# Editing a minibinder against a putative pre-16S rRNA nuclease

The binder covers a surface where strands and a loop near the target's amino terminus lie beside helices from its far end, mixing greasy side chains with charged ones. The target is a putative pre-16S rRNA nuclease from Bacteroidota, and the binder is a 67-residue miniprotein that meets it with two helices. All structures and outcomes here are computed, not measured.

Target sequence: MGRILAIDYGTKRTGIAVSDPLRLIAGGLDTVDTKGLEAWLAKYFASEDVSTIVVGKPSRMDGTPSETWRFIEPLAVRLRKAWPDKEVVFHDERFTSVMAHRTMLESGIGKMARRDKALVDKISATIILQSYMEFNK

Starting binder: PTKEQKEAALREHFQRSVKMFKPLGPEGGKIYLYAHSKLYIDMALPGDPEADKIFEKLFKESRKKLN

Each round edits binder residues in the running best, which at first is the starting design.

1. Ala9, on the first helix, rests against the target's Asp20 and Leu24, and Phe21 against its Leu119. True or false: lysine in place of Ala9, with valine in place of Phe21, strengthens predicted binding? False; it gets far weaker, and the variant cannot be placed reliably. Lysine may crowd the target's loop, or valine may fall short of its partner.

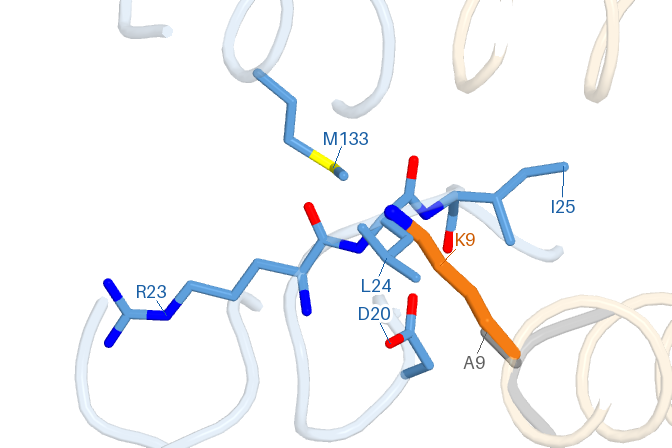
Lysine (orange) in place of Ala9 (gray), overlaid on the earlier pose, with target residues including Asp20, Leu24 and Ile25 in blue. These views use one predicted model apiece and draw its polar contacts as dashes; some don't hold up in repeat predictions, and the text doesn't count them.

2. Glu12 forms a salt bridge with the target's Arg3 and touches its Asp20, while His13 lies against target Ile25 and hydrogen-bonds to the backbone of target Ala26. What do histidine in place of Glu12 and methionine in place of His13 do to the complex's modelled strength? They weaken it greatly. No dependable structure emerges, but losing both the charge pair and the hydrogen bond is a plausible cause.

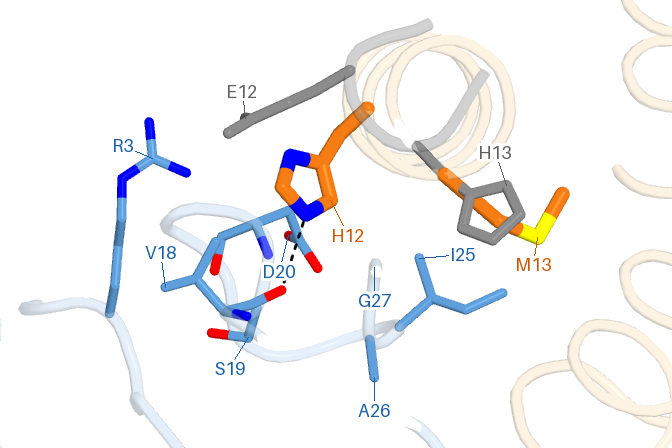
Histidine in place of Glu12 and methionine in place of His13, near target Arg3, Asp20, Ile25 and Ala26.

3. Ala44, on the second helix, grazes the target's Leu24, Ile25, Gln130, Glu134 and Lys137. Should a binder with glutamate in place of Ala44 be expected to bind worse than the running best? Yes, far worse. Its contacts are uncertain, though a larger, acidic side chain may fit poorly beside target Glu134.

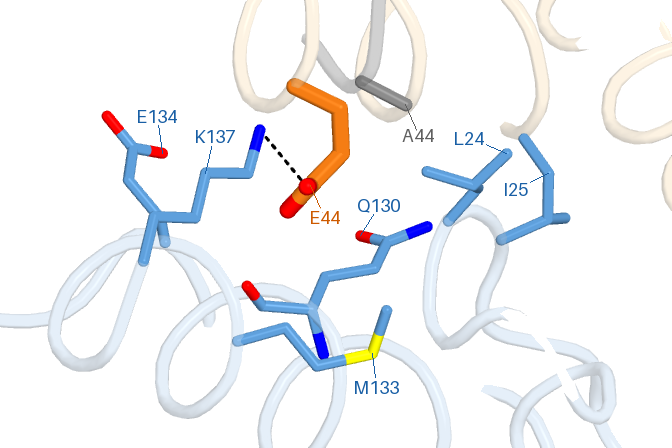
Glutamate in place of Ala44, with target Leu24, Gln130, Glu134 and Lys137.

4. Met20 nestles among the target's Leu119, Lys122 and Ile123. Tyr32 meets target Ile109, Met112 and Ala113 and hydrogen-bonds to the backbone of target Gly110. With glutamine in place of Met20 and phenylalanine in place of Tyr32, how does the binder compare with the running best? It is predicted to bind worse, with no settled placement. Either a polar amide in a greasy patch or the missing hydroxyl could be responsible.

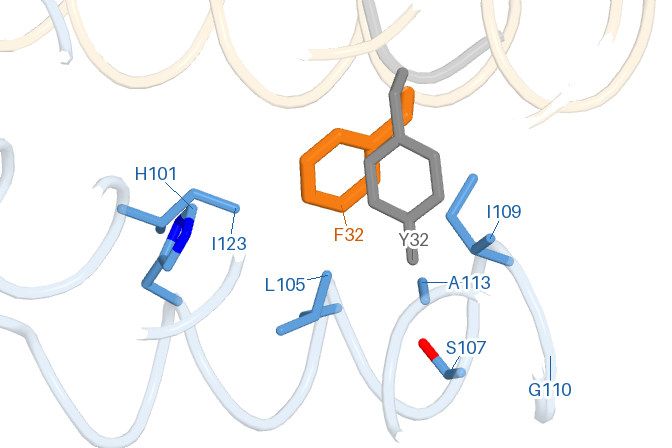
Phenylalanine in place of Tyr32, near target Ile109, Gly110 and Ala113.

5. His13 engages the target's Ile25 and Ala26, whereas Leu39 has no consistent partner. Would leucine in place of His13 and histidine in place of Leu39 be expected to raise or lower binding? Lower it, most likely. The new arrangement is unclear, but leucine's side chain cannot supply histidine's hydrogen bond, which may account for the loss.

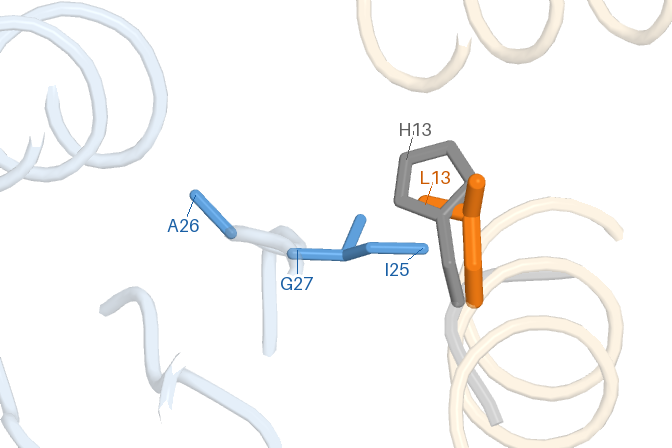
Leucine in place of His13, beside target Ile25, Ala26 and Gly27.

6. Tyr32 lies along the target's Ile109, Met112 and Ala113, and Ala44 sits lightly near its Ile25 and Gln130. Does phenylalanine in place of Tyr32, with isoleucine in place of Ala44, weaken or strengthen computed binding? It weakens it sharply, leaving no trustworthy pose. Round 4 shared the phenylalanine and suffered less, so bulk at position 44 is a suspect, though neither edit is isolated.

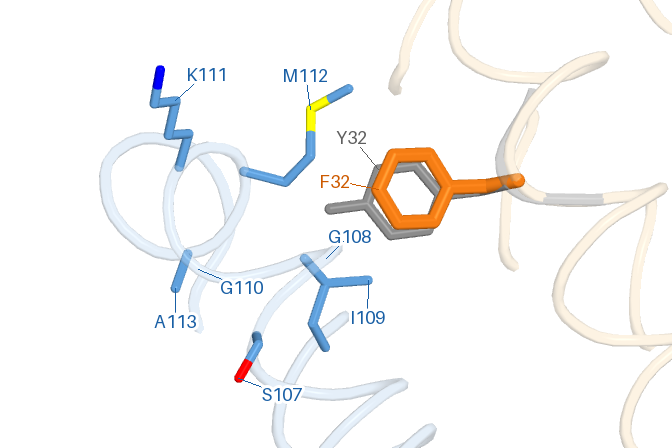
Phenylalanine in place of Tyr32, with target Ile109, Gly110, Met112 and Ala113.

7. Gln5 touches the target's Leu22, and Met20 reaches its Leu119, Lys122 and Ile123. True or false: phenylalanine in place of Gln5, with valine in place of Met20, improves predicted binding? False; it falls steeply, and the contacts cannot be assigned. Short, branched valine may lack methionine's reach and suit the helix less, although the phenylalanine could also contribute.

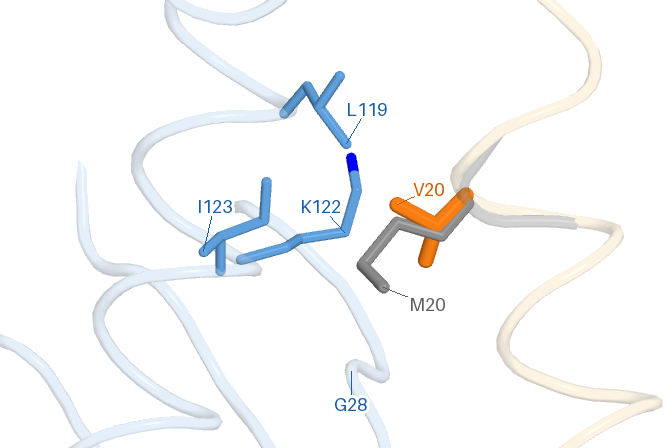
Valine in place of Met20, overlaid on the earlier pose, near target Leu119, Lys122 and Ile123.

8. Ala9 presents only a methyl group to the target's Asp20 and Leu24. What does leucine in place of Ala9 do to the predicted strength of the complex? It weakens it severely, and no convincing fit is found. Since even an uncharged, greasy replacement does harm, lack of room is the likely problem.

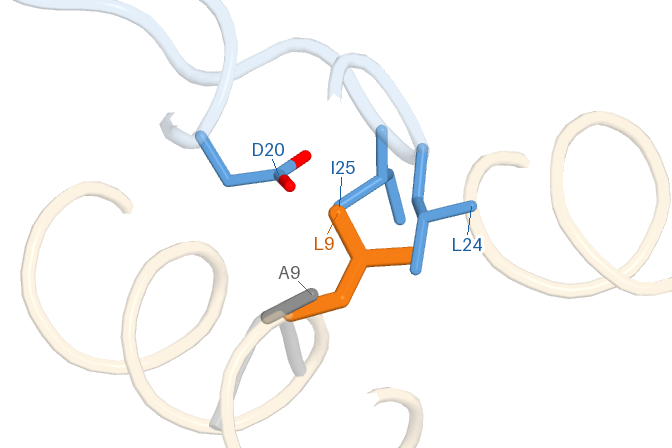
Leucine in place of Ala9, overlaid on the earlier pose, beside target Asp20, Leu24 and Ile25.

9. His13 contacts the target's Ile25 and the backbone of its Ala26, while Leu39 holds nothing steadily. Should leucine in place of His13, with threonine in place of Leu39, give worse modelled binding than the running best? Yes, worse. Leu13 still touches target Ile25 but loses the backbone hydrogen bond, and Thr39 gains a hydrogen bond to target Glu106. Greasy contact alone apparently does not replace histidine's polar link.

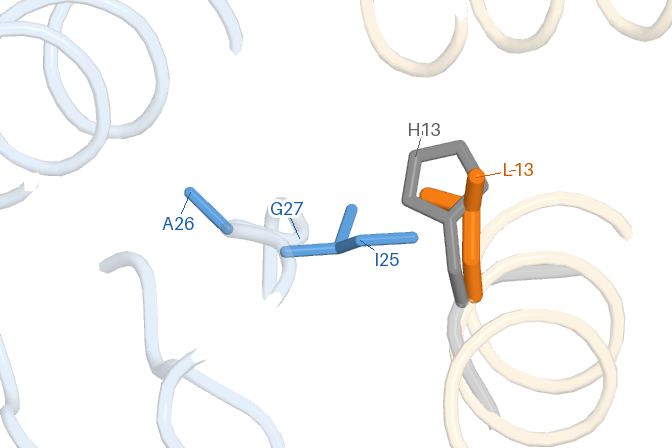
Leucine in place of His13, with target Ile25, Ala26 and Gly27.

10. Ala9 faces the target's Asp20 and Leu24, and His13, a helical turn along, faces its Ile25 and Ala26. With glutamate in place of Ala9 and phenylalanine in place of His13, how does binding compare with the running best? It is computed to be far worse, with no clear docking. Glutamate may crowd and repel target Asp20, while phenylalanine lacks histidine's hydrogen-bonding nitrogens.

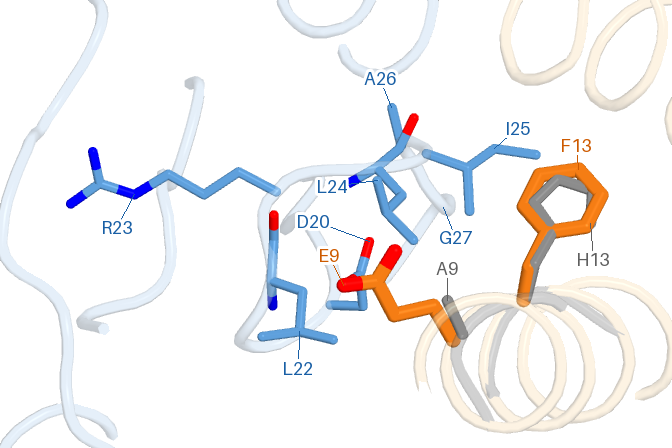
Glutamate in place of Ala9 and phenylalanine in place of His13, overlaid on the earlier pose, near target Asp20, Leu24, Ile25 and Ala26.

11. Leu10 only brushes the target's Ile25. Would lysine in place of Leu10 be expected to raise or lower binding? Lower it, and by a lot. The variant's placement is unresolved, and so light a contact hardly explains the drop. Leucine may help hold the binder's own helices together.

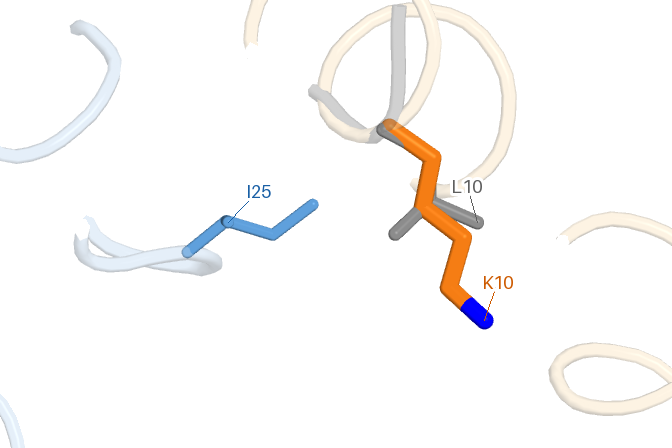
Lysine in place of Leu10, beside target Ile25.

12. Ala9 abuts the target's Asp20 and Leu24, and Met20 its Leu119, Lys122 and Ile123. Does leucine in place of Ala9, with glutamine in place of Met20, weaken or strengthen predicted binding? It weakens it greatly, giving no reliable structure. The leucine alone did comparable harm in round 8, so this says little about glutamine.

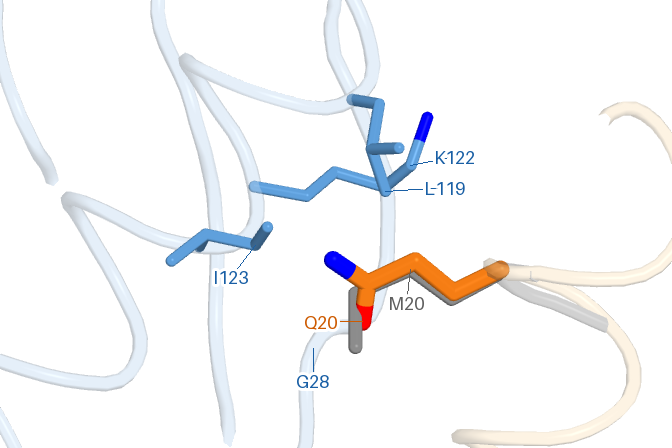
Glutamine in place of Met20, overlaid on the earlier pose, with target Leu119, Lys122 and Ile123.

13. Met43 leans on the target's Gln130. True or false: asparagine in place of Met43 strengthens modelled binding? False; it is essentially unchanged, and the starting design remains the running best. Asn43 only skims target Gln130, Glu134 and Lys137, suggesting that methionine's contact with this polar edge adds little.

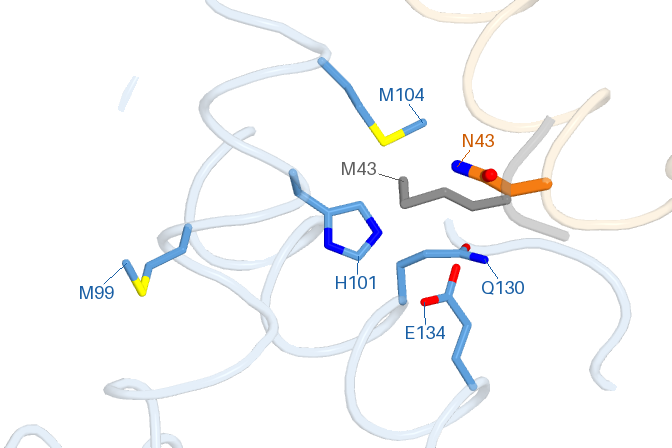
Asparagine in place of Met43, with target residues including Gln130 and Glu134.

14. Ala35, on the second helix, makes no lasting contact with the target. What does asparagine in place of Ala35 do to the complex's computed strength? It strengthens it greatly, and this variant becomes the running best. Asn35 just reaches target Ser107. An amide may suit that polar neighbour, but so faint a contact does not explain the size of the gain.

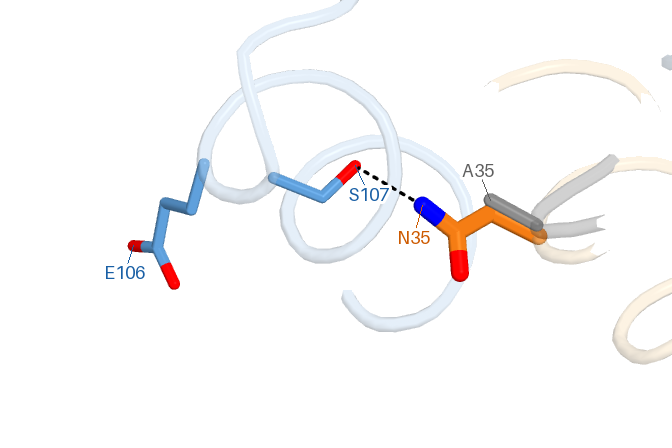
Asparagine in place of Ala35, near target Glu106 and Ser107.

15. With Asn35 carried forward, Ala9 still sits against the target's Asp20 and Leu24. Should a variant with glutamate in place of Ala9 be expected to bind worse than the running best? Yes, far worse, and its position on the target is uncertain. Repulsion from target Asp20 may contribute, but crowding better explains why basic, greasy and acidic replacements all fare poorly.

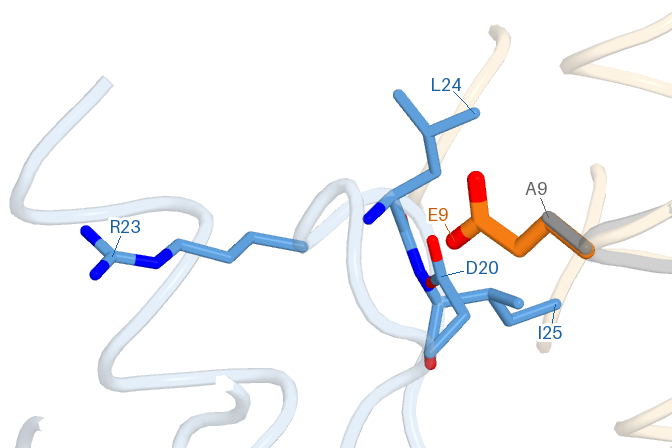
Glutamate in place of Ala9, overlaid on the earlier pose, with target Asp20, Arg23, Leu24 and Ile25.

16. Ile31 has no regular target partner, while Tyr40 presses against the target's Ile25, Thr126 and Gln130 and hydrogen-bonds to the backbone of its Ile127. With lysine in place of Ile31 and isoleucine in place of Tyr40, how does the binder compare? It is predicted to bind better, and both edits join the running best. Lys31 grazes target Gly108, and Ile40 fits against target Thr126, Ile127 and Gln130. The binder's Ala9, Arg16 and Phe21 gain contact with target Ile25, Gly28 and Ile123 respectively, while its Ala44 leaves target Ile25. A smaller residue at position 40 may let the first helix settle closer, but neither edit can be credited alone.

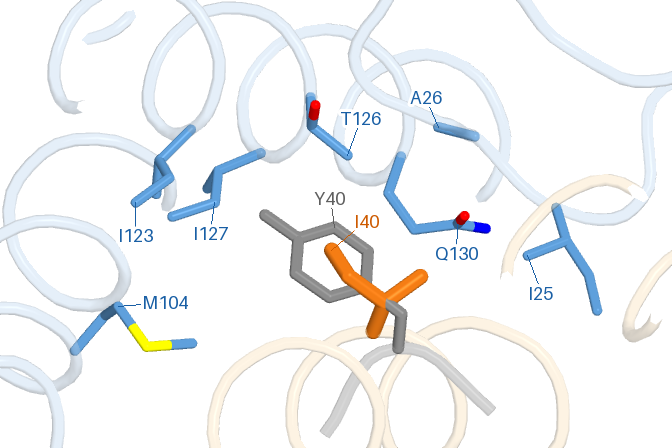
Isoleucine in place of Tyr40, among target Ile25, Thr126, Ile127 and Gln130.

17. Gln5 lies against the target's Leu22. Relative to the running best, would leucine in place of Gln5 be expected to raise or lower binding? Neither; it would likely stay about the same, so the edit is not kept. Leu5 meets the same target residue, perhaps at a spot too exposed to reward a greasier side chain.

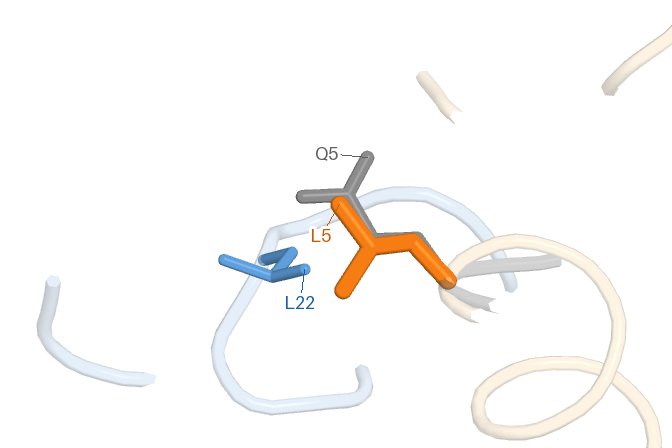
Leucine in place of Gln5, beside target Leu22.

18. Ala44 now hydrogen-bonds through its backbone to the target's Lys137. Does asparagine in place of Ala44 weaken or strengthen predicted binding? It weakens it, so alanine stays. Asn44 hydrogen-bonds to the backbone of target Leu24 and to target Gln130, which it also rests against, but the earlier link is gone. As with glutamate and isoleucine here, accommodating a larger side chain may cost more than it returns.

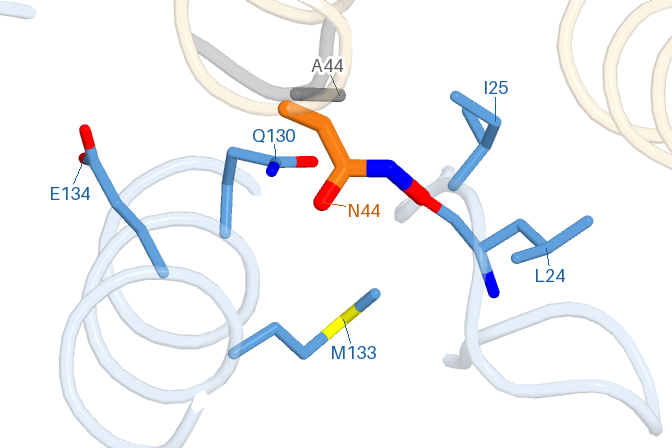
Asparagine in place of Ala44, near target Leu24, Ile25 and Gln130.

19. Gln5 touches the target's Leu22, and the binder's own Leu24 touches target Met112 and Leu119. True or false: methionine in place of Gln5, with phenylalanine in place of Leu24, strengthens computed binding? False; it is essentially unchanged, and neither edit is kept. Met5 stays with target Leu22, while Phe24 meets target Ala113, Asp116 and Leu119, apparently an even trade.

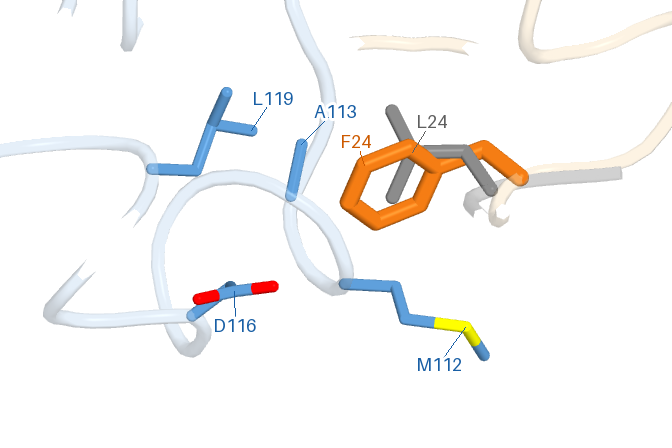
Phenylalanine in place of the binder's Leu24, with target Met112, Ala113, Asp116 and Leu119.

The best design overall comes from round 16 and is predicted to bind far better than the start. It carries lysine in place of Ile31, asparagine in place of Ala35 and isoleucine in place of Tyr40.

Final binder: PTKEQKEAALREHFQRSVKMFKPLGPEGGKKYLYNHSKLIIDMALPGDPEADKIFEKLFKESRKKLN

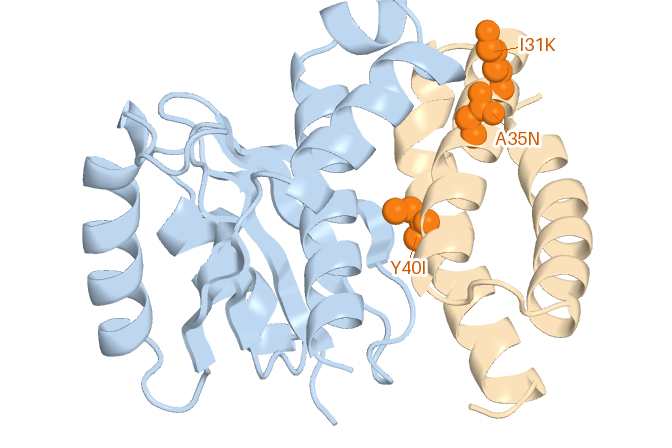
The whole final complex, with the target pale blue, the binder pale orange and side chains that differ from the start as orange spheres.

What does this target want from a binder? Along its strands and loop, the predictions favor a tiny side chain at binder position 9 and a greasy leucine at 10. They also favor keeping Glu12 opposite target Arg3 and His13 bonded to the backbone of target Ala26. Against the target's helices, they favor the hydrophobic reach of the binder's Met20, Phe21 and Tyr32. The evidence for positions 12, 13, 20, 21 and 32 comes only from paired edits.

On the binder's second helix, the predictions most clearly favor polar asparagine at 35, along with the pairing of Lys31 and Ile40 and a small alanine at 44. Binder positions 5, 24 and 43 appear to tolerate some change without gain. The predictions argue against enlarging the binder's Ala9 or Ala44, putting lysine at 10, or trading His13 for a purely greasy side chain.